Design review of a minibinder against an Actinomycetes DUF4158 domain-containing protein

Target sequence: MARLRSFPEIGRVELIRHFTLTDADEAFLRKFRTGRNLFGAAVQLCALPWLGYVPDDVSSAPAAAVGRLSQCLGVPMGELRDYGARSQTRTDHLREIAAYAGWRCAAGTMSSSPSRCGA

Starting binder sequence: SLREELYEELKPIFEAFRRGEISEDELVRKQIEVFKKHGLDKHLQTPEGIEEFREMVREAIKMSGNGNNEYAIRKTIKIVRALN

In silico complex, binder last:
């Protein structure tokens, strides 16, 4: 079994570094309409830069991390329990999350800029 | 607000770093000075805390890519406030 199914332990500094959502992150996450999908997407968004991947069992996220996100997003902790039961949903969300994360990284040239960038 | 005040103070420091005018070490030191000025330095009292902050700055730079300084700065502010 080479698959990474569950989350590793997290320290206090890592928790705060990786499970702190900016206003931009929250605005992106609001596209997910149910509490379950919002919460699962948030866990995946935070895990990706922390681990370089997202564990298969998204609901195994450390209790402290889940609690922190629950308070931030206003979603009950129990909503995460069933997230990812259907692997295609989880995979579709991860694709959207990776695209958003790449946009943050690339400083997003938002316009289709006809002949100039930057101005 | 404190959040916006911090942003306006950190923005020129980050921009100078992106232009190559200051080193990563200078970026870290100048950011620490801003946070100390505002009493947000509980985690910066030991060499270990300073090294953790340096790693956080490196990660914020990596996550923000070239030119998305606003995301990096706002992420850093939010994390530092949470640590205090």
């Amino acid at each position: 079994m080479a698959r990474l199914r569950s989350f590793p332990e997290i320290g206090r500094v890592e928790l705060i570094r990786h499970f702190t959502l900016t206003d931009a992150d929250e605005a992106f996450l609001r596209k997910f309409r149910t509490g379950r999908n919002l919460f699962g997407a948030a866990v995946q968004l935070c895990a990706l830069p922390w681990l370089g991947y997202v564990p298969d069992d998204v609901s195994s996220a450390p209790a402290a991390a889940v609690g922190r996100l629950s308070q931030c997003l206003g979603v009950p902790m129990g909503e995460l329990r069933d997230y990812g039961a259907r692997s295609q949903t989880r995979t579709d969300h991860l694709r959207e999350i990776a695209a958003y994360a790449g946009w943050r990284c690339a400083a997003g040239t938002m316009s289709s800029s006809p002949s100039r960038c930057g101005a | 607000s404190l959040r916006e005040e911090l942003y306006e103070e950190l923005k020129p420091i980050f921009e100078a770093f992106r232009r190559g005018e200051i080193s990563e070490d200078e970026l870290v030191r100048k950011q620490i000075e801003v946070f100390k000025k505002h009493g947000l330095d509980k985690h910066l009292q030991t060499p270990e805390g300073i090294e953790e902050f340096r790693e956080m700055v490196r990660e914020a730079i990596k996550m923000s890519g070239n030119g998305n300084n606003e995301y990096a700065i706002r992420k850093t502010i939010k994390i530092v406030r949470a640590l205090n």

Every structure and effect reported here came from computational prediction, and none was measured.

Step 1 applied p.Glu55Tyr + p.Gly65Val + p.Asn68Ser to the starting binder, the initial running best, and predicted target engagement was reduced. On binder helix 3, Glu55 had only grazed target Arg17, whereas Tyr55 lay against target His18 and hydrogen-bonded to target Arg116 and the Pro49 backbone. Neither new loop residue held a contact. The binder moved, losing the salt bridge from its Glu59 to target Arg17 and the hydrogen bond from its Lys75 to the target Thr20 backbone. Those losses may have outweighed the gains.

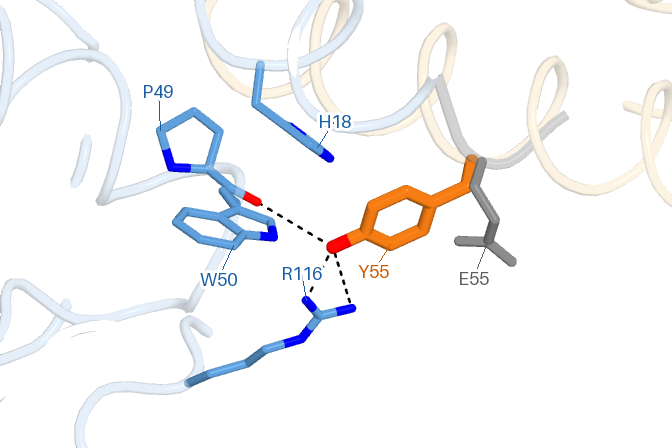
p.Glu55Tyr near target His18, Pro49 and Arg116, with the old binder overlaid on the new pose, the old side chain gray, the new one orange and target residues blue. Dashes in these pictures mark polar contacts in a single prediction; the text counts only contacts that most of the models share.

Step 2 tried p.Glu59Arg + p.Met63Ile, and the modelled interaction with the target suffered greatly. The variant could not be placed reliably, so its contacts were unknown. Both mutations fell on helix 3, where Met63 had rested against target Pro49 and Glu59 had paired with target Arg17. An arginine at 59 would face a like charge, a plausible cause, although the isoleucine may also have contributed.

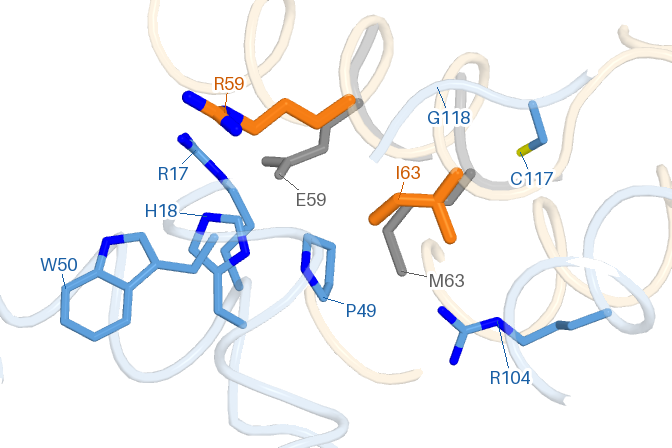
p.Glu59Arg + p.Met63Ile with target Arg17, His18 and Pro49.

In step 3, p.Glu59Arg + p.Asn66Lys + p.Lys75Ala was predicted to bind far worse than the running best. No dependable arrangement of the complex emerged. Besides repeating the charge reversal opposite target Arg17, the variant removed the helix 4 lysine that had reached the target's Thr20 backbone and Thr22. Binder Asn66, in the loop, had only brushed target Cys105, so the other mutations seemed likelier causes.

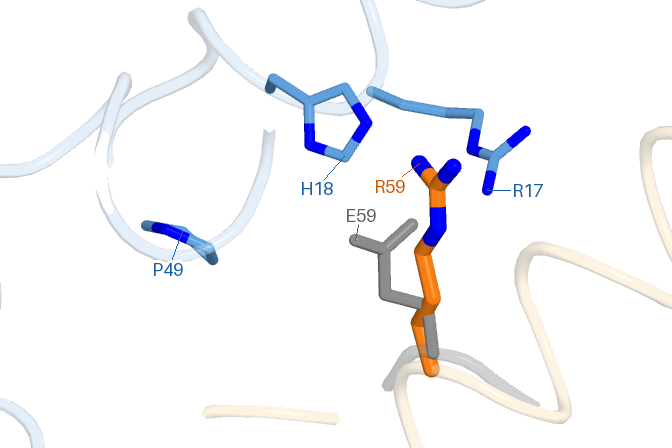
p.Glu59Arg, overlaid on the earlier pose, with target Arg17, His18 and Pro49.

In step 4, the p.Glu59Tyr + p.Tyr71Asp variant was predicted to be much the weaker binder versus the running best. Its position on the target was unresolved. On binder helix 4, Tyr71 had covered target Thr22 and hydrogen-bonded to target Asp25. Aspartate would give up the ring and bring negative charge toward another acid, while tyrosine at 59 could not form a salt bridge. Either might have been enough.

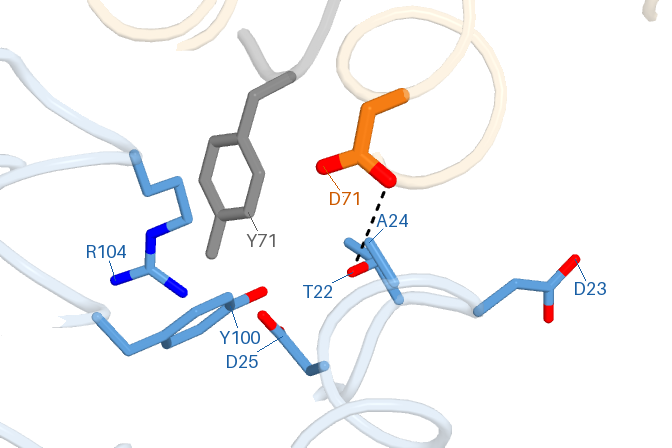
p.Tyr71Asp with target Thr22, Asp25 and Arg104.

Step 5 introduced p.Met56Glu + p.Glu59Ser + p.Ser64Met, and predicted engagement fell far below the running best. Binder Glu56 formed a salt bridge with target Arg17, against which the methionine had lain, while Ser59 scarcely reached that arginine. Loop position 64 stayed clear of the target, and binder Met63 left target Pro49. An acid one helical turn away apparently could not replace the original pairing of a nonpolar 56 with an acidic 59.

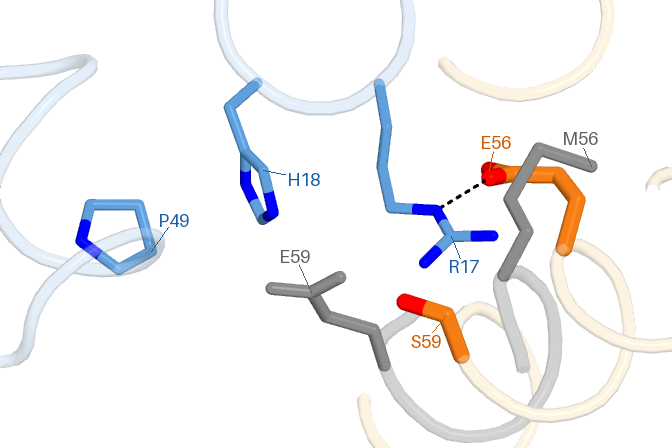
p.Met56Glu + p.Glu59Ser with target Arg17, His18 and Pro49.

With p.Ser64Ala + p.Tyr71Phe + p.Ala82Asp in step 6, the predicted interaction suffered badly. Binder Phe71 stayed on target Thr22 and met Arg104, but had no hydroxyl to offer target Asp25. Binder Ala64 made slight contact with target Cys105. On helix 4, Asp82 formed a salt bridge with target Arg68, which alanine had hardly reached, yet the bridge from binder Glu59 to target Arg17 disappeared. The new ion pair seemingly did not cover the losses.

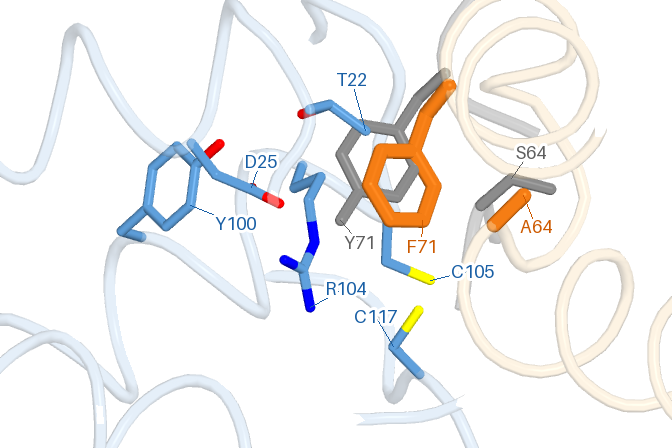
p.Ser64Ala + p.Tyr71Phe with target Thr22, Asp25, Arg104 and Cys105.

In step 7, p.Met56Arg + p.Tyr71Asp + p.Ala82Glu was expected to bind far worse than the running best. The prediction settled on no trustworthy binding mode. The variant put a positive charge where binder Met56 had leaned on target Arg17, and a negative one where binder Tyr71 had bonded to target Asp25. With two possible repulsions present, little could be learned about the glutamate at 82.

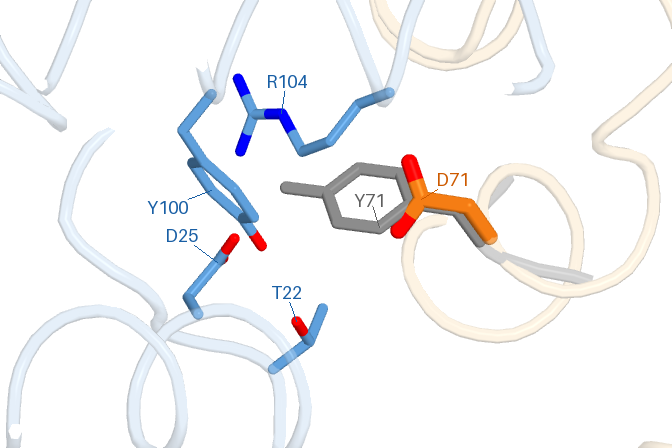
p.Tyr71Asp, overlaid on the earlier pose, with target Thr22 and Asp25.

In step 8, the p.Lys75Tyr + p.Lys78Leu + p.Ala82Val variant was by far the weaker predicted binder against the running best. Its placement was too uncertain to read contacts. The two helix 4 lysines had hydrogen-bonded to the backbone of a target loop, Lys75 at Thr20 and Lys78 at Leu21. Removing both amines may have released that loop, although the effect could not be separated from that of valine at 82.

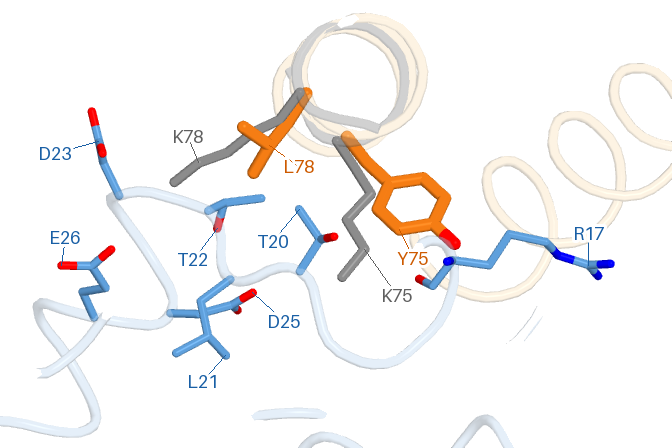
p.Lys75Tyr + p.Lys78Leu, overlaid on the earlier pose, with target Thr20, Leu21 and Thr22.

Step 9 tested p.Lys75Ser + p.Ile79Trp, and computed engagement was sharply reduced relative to the running best. No credible docked structure resulted. Binder Ile79, on helix 4, had sat against target Arg17 and Thr20, where tryptophan may have been too bulky. Serine at 75 was probably too short to reach the target backbone as lysine had.

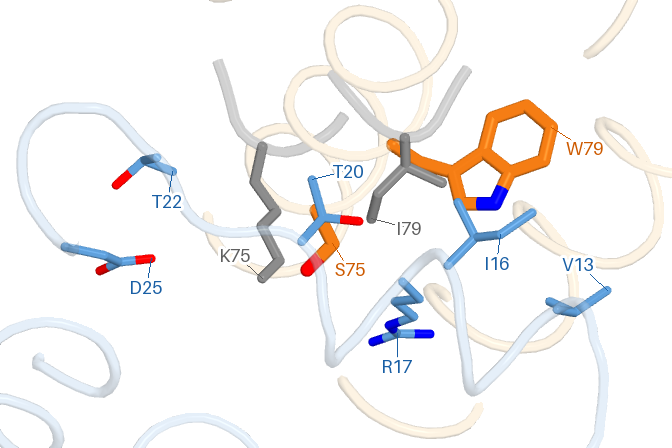
p.Lys75Ser + p.Ile79Trp with target Ile16, Arg17, Thr20 and Thr22.

With p.Lys78Leu + p.Ala82Glu in step 10, the predicted interaction benefited. Binder Leu78 gave up the lysine's hydrogen bond to target Leu21 and lay against target Thr20 and Thr22, whose methyl groups suit a nonpolar neighbor. Binder Glu82 reached well beyond alanine, resting on target Ile16 and forming a salt bridge with Arg68. Elsewhere, binder Lys62 bonded to the target Ala119 backbone and binder Asn68 met target Arg104. Both mutations were carried forward in the new running best. Their shares of the gain were unknown, but the result suggested that their companions had caused the losses in steps 7 and 8.

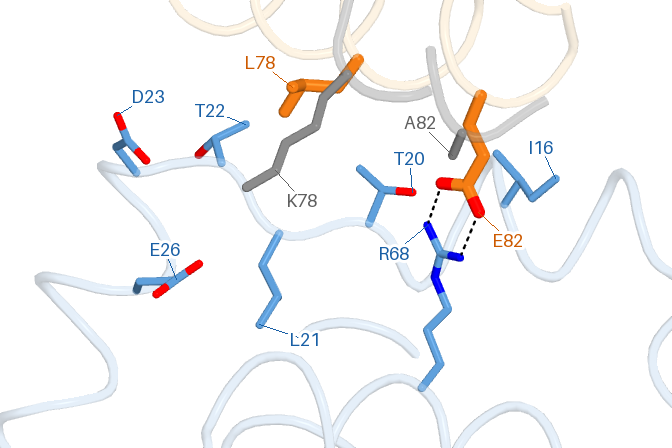
p.Lys78Leu + p.Ala82Glu with target Ile16, Thr20, Thr22 and Arg68.

In step 11, p.Glu52Ser + p.Glu59Lys + p.Leu83Gln was predicted to bind far worse than the new running best. The complex could not be modelled with confidence. Binder Glu52, on helix 3, had only skimmed target Val13. The likelier problems were a positive charge at 59 facing target Arg17 and a polar amide replacing Leu83, which had met target Ile16 from the end of helix 4.

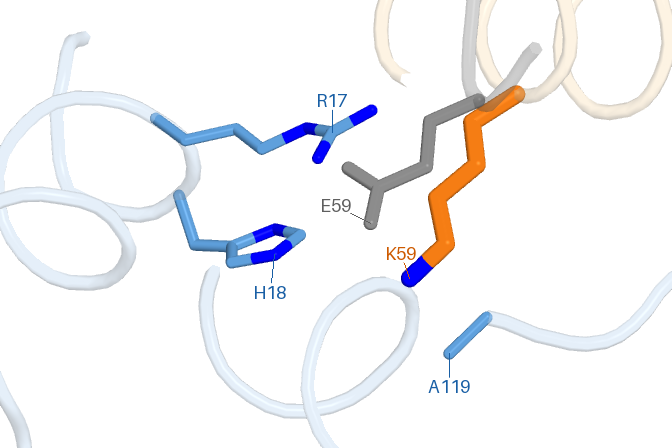
p.Glu59Lys with target Arg17, His18 and Ala119.

In step 12, the p.Lys62Ala + p.Asn68Gly variant was predicted to be about as good a binder as the running best, which was retained. On helix 3, Ala62 lost the lysine's hydrogen bond to target Ala119 and just grazed Cys105. In the binder loop, Gly68 lost the asparagine's contacts with target Arg104 and Ala107, including a bond to the Arg104 backbone. These contacts near the target's C terminus therefore appeared dispensable.

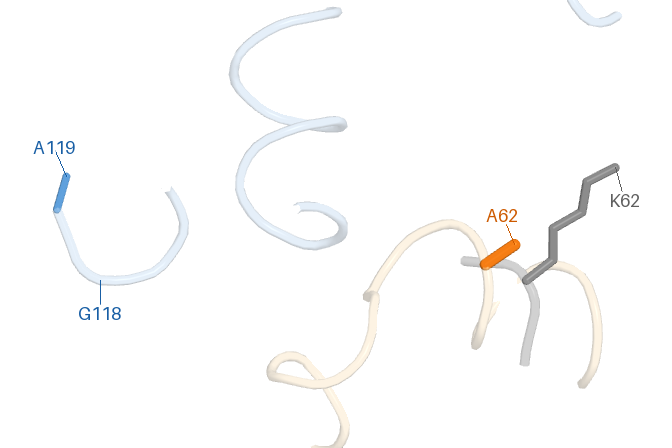
p.Lys62Ala with target Gly118 and Ala119.

Step 13 made p.Glu59Asp + p.Asn68Ser, and predicted engagement was comparable to the running best, so neither was adopted. Binder Asp59 kept the salt bridge to target Arg17 despite being shorter. The binder repositioned, bringing its Met56 against that arginine, while its positions 68 and 71 left target Arg104 and its Lys62 bond to target Ala119 broke. Beside the earlier substitutions at 59, this suggested that negative charge mattered more than length.

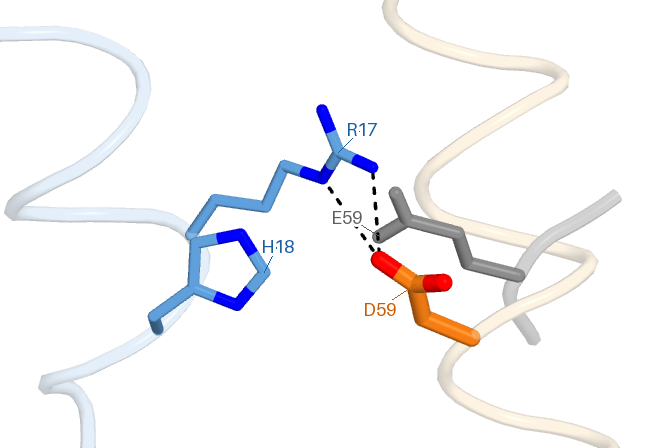
p.Glu59Asp with target Arg17 and His18.

With p.Ile79Met + p.Leu83Met in step 14, the modelled interaction suffered severely. Binder Met79 touched target Ile16, Arg17 and Thr20 just as isoleucine had, but Met83 drew back from Ile16. Binder Lys75 gained a bond to the target Arg17 backbone, while binder Glu59 lost its salt bridge and Lys62 its bond to target Ala119. Flexible methionines may have seated helix 4 less well than branched side chains, so hydrophobicity alone seemed insufficient.

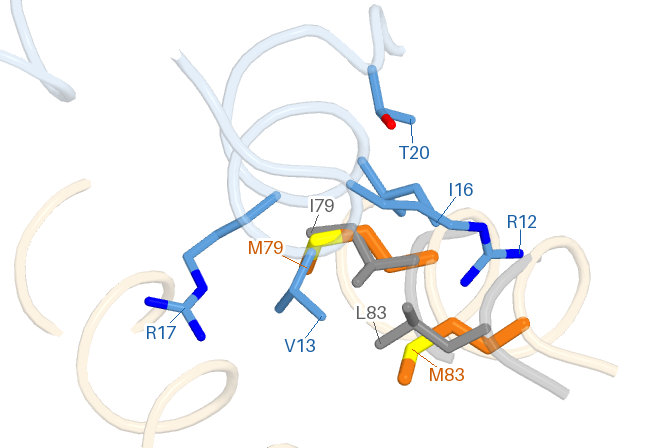
p.Ile79Met + p.Leu83Met with target Val13, Ile16, Arg17 and Thr20.

In step 15, p.Glu82Tyr + p.Leu83Gln was expected to bind much worse than the running best. Binder Tyr82 lay against target Thr20 and Arg68 without the glutamate's ionic pairing, and Gln83 kept only a faint contact with target Arg12 and Ile16. The binder's links from Glu59 to target Arg17 and from Lys62 to target Ala119 also vanished. The helix end had probably lost both its charge match and its nonpolar grip.

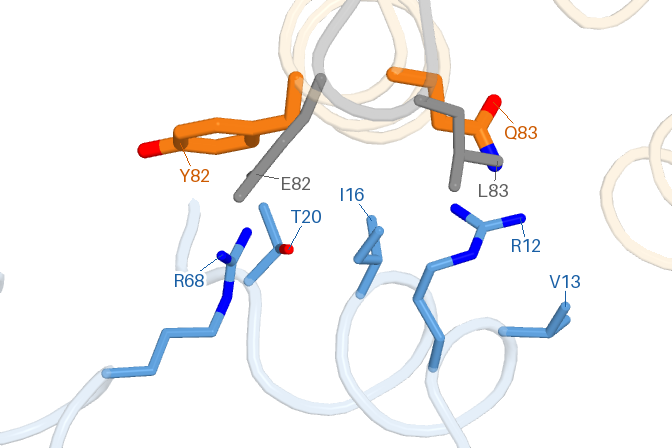
p.Glu82Tyr + p.Leu83Gln with target Arg12, Ile16, Thr20 and Arg68.

In step 16, the p.Glu55Tyr + p.Asn68Leu + p.Glu82Val variant was computed to be a far weaker binder than the running best. Binder Tyr55 now lay on target Val13 and Arg17, Leu68 made no lasting contact, and Val82 hardly reached target Ile16 or Arg68. The binder shifted, its Glu52 pairing with target Arg12 while its Leu78, Lys62 and Glu59 lost their holds on target Thr20, Ala119 and Arg17, respectively. Losing the salt bridges at both 59 and 82 probably weighed most.

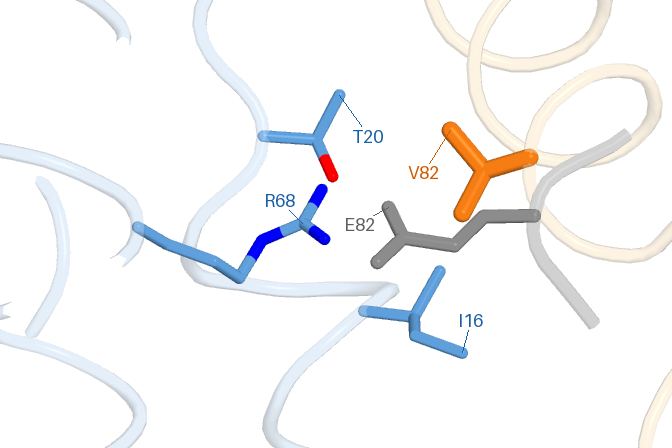
p.Glu82Val with target Ile16, Thr20 and Arg68.

Step 17 brought in p.Asn66Ser + p.Glu82Lys, and predicted engagement dropped far below the running best. Loop position 66 remained marginal, near target Cys105, and binder Lys62 again let go of target Ala119. Binder Lys82 neither bridged to target Arg68 nor rested firmly on Ile16. A positive charge near target Arg12 and Arg68 was the likeliest explanation.

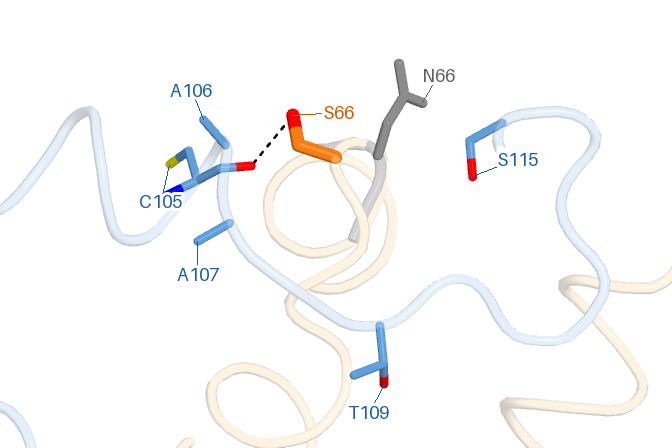
p.Asn66Ser with target Cys105, Ala107 and Thr109.

With p.Met56Ile + p.Lys62Ala in step 18, the predicted interaction benefited. In the running best, binder Met56 had only brushed target Arg17, whereas Ile56 sat against it, plausibly along the nonpolar stem of the arginine. Binder Ala62 gave up target Ala119, as it had in step 12 without a net effect. That pointed toward the isoleucine, though it was never tested alone. Both mutations joined the running best.

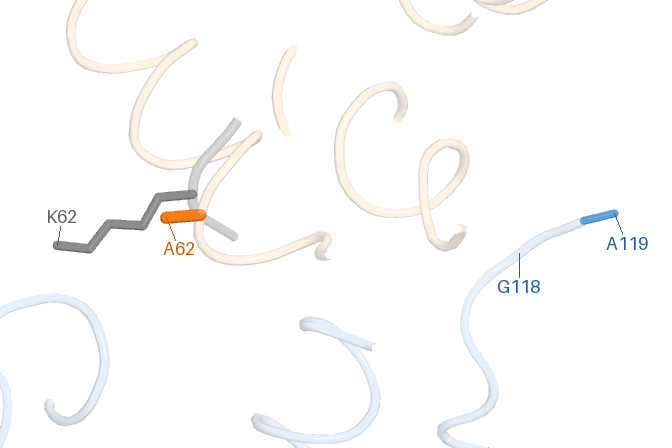
p.Lys62Ala with target Gly118 and Ala119.

In step 19, p.Met63Gln + p.Gly65Pro + p.Asn68Ser was predicted to bind better than the running best. The binder shifted, and its Gln63 lay against target Pro49, where Met63 had instead made a backbone hydrogen bond with target Cys105. Binder Pro65 met the ring of target Tyr100, a good partner for proline, and may have stiffened a loop whose glycine had only skirted the target. Binder Ile79 gained target Thr20, while Glu52 left target Val13 and both Ser68 and Tyr71 were clear of target Arg104. All three mutations were kept, and none could be credited alone.

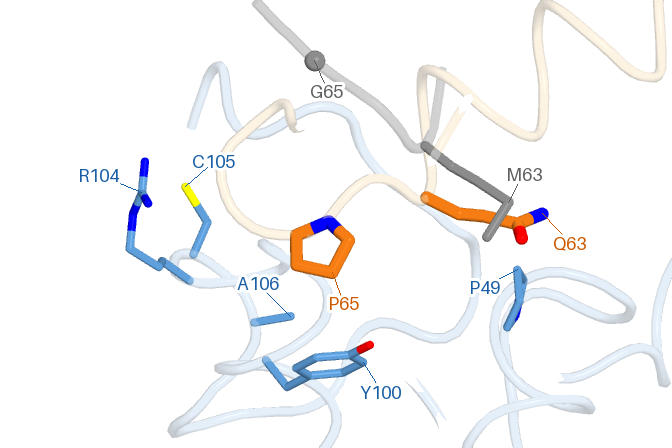
p.Met63Gln + p.Gly65Pro with target Pro49, Tyr100 and Cys105.

The best design overall carried p.Met56Ile + p.Lys62Ala + p.Met63Gln + p.Gly65Pro + p.Asn68Ser + p.Lys78Leu + p.Ala82Glu. It was predicted to bind far better than the starting binder, with a confidently modelled interface.

Final binder sequence: SLREELYEELKPIFEAFRRGEISEDELVRKQIEVFKKHGLDKHLQTPEGIEEFREIVREAIAQSPNGSNEYAIRKTILIVRELN

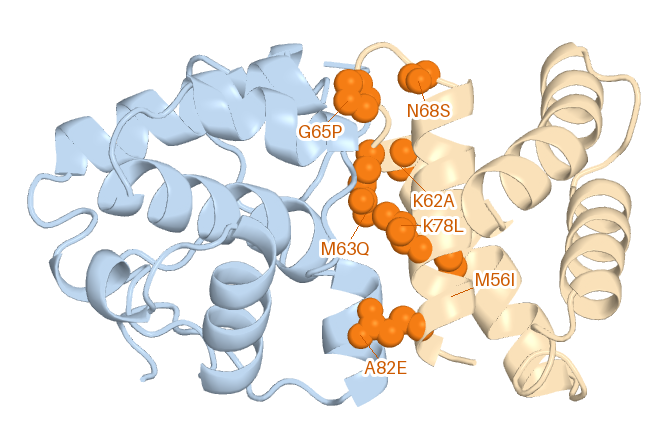
The whole final complex, with the target pale blue, the binder pale orange and side chains that differ from the start as orange spheres.

Since mutations always came in groups, the preference at any one position remained an inference. Most consistently, the predictions favored acids facing the target's arginines. Binder position 59 suited glutamate or aspartate opposite target Arg17, supported in the final design by a salt bridge from binder Glu55 and nonpolar contact from Ile56. Binder position 82 suited glutamate, which paired with target Arg68 while lying on Ile16.

Along binder helix 4, the predictions favored Tyr71 with its hydroxyl toward target Asp25, Lys75 reaching the target Thr20 backbone, and branched nonpolar side chains: Leu78 on target Thr20 and Thr22, Ile79 on target Ile16, Arg17 and Thr20, and Leu83 on target Val13 and Ile16. Binder Gln63 and Pro65 extended the interface to target Pro49 and Tyr100, whereas the side-chain contacts of binder positions 62 and 68 appeared expendable.

The predictions disfavored variants with positive charge at binder positions 56, 59 or 82, a neutral residue at 59, an acid at 71, a replacement for Lys75, or bulkier, more flexible or polar residues at 79 and 83. No variant that lost the salt bridge from binder position 59 to target Arg17 was favored, whatever contacts it gained elsewhere.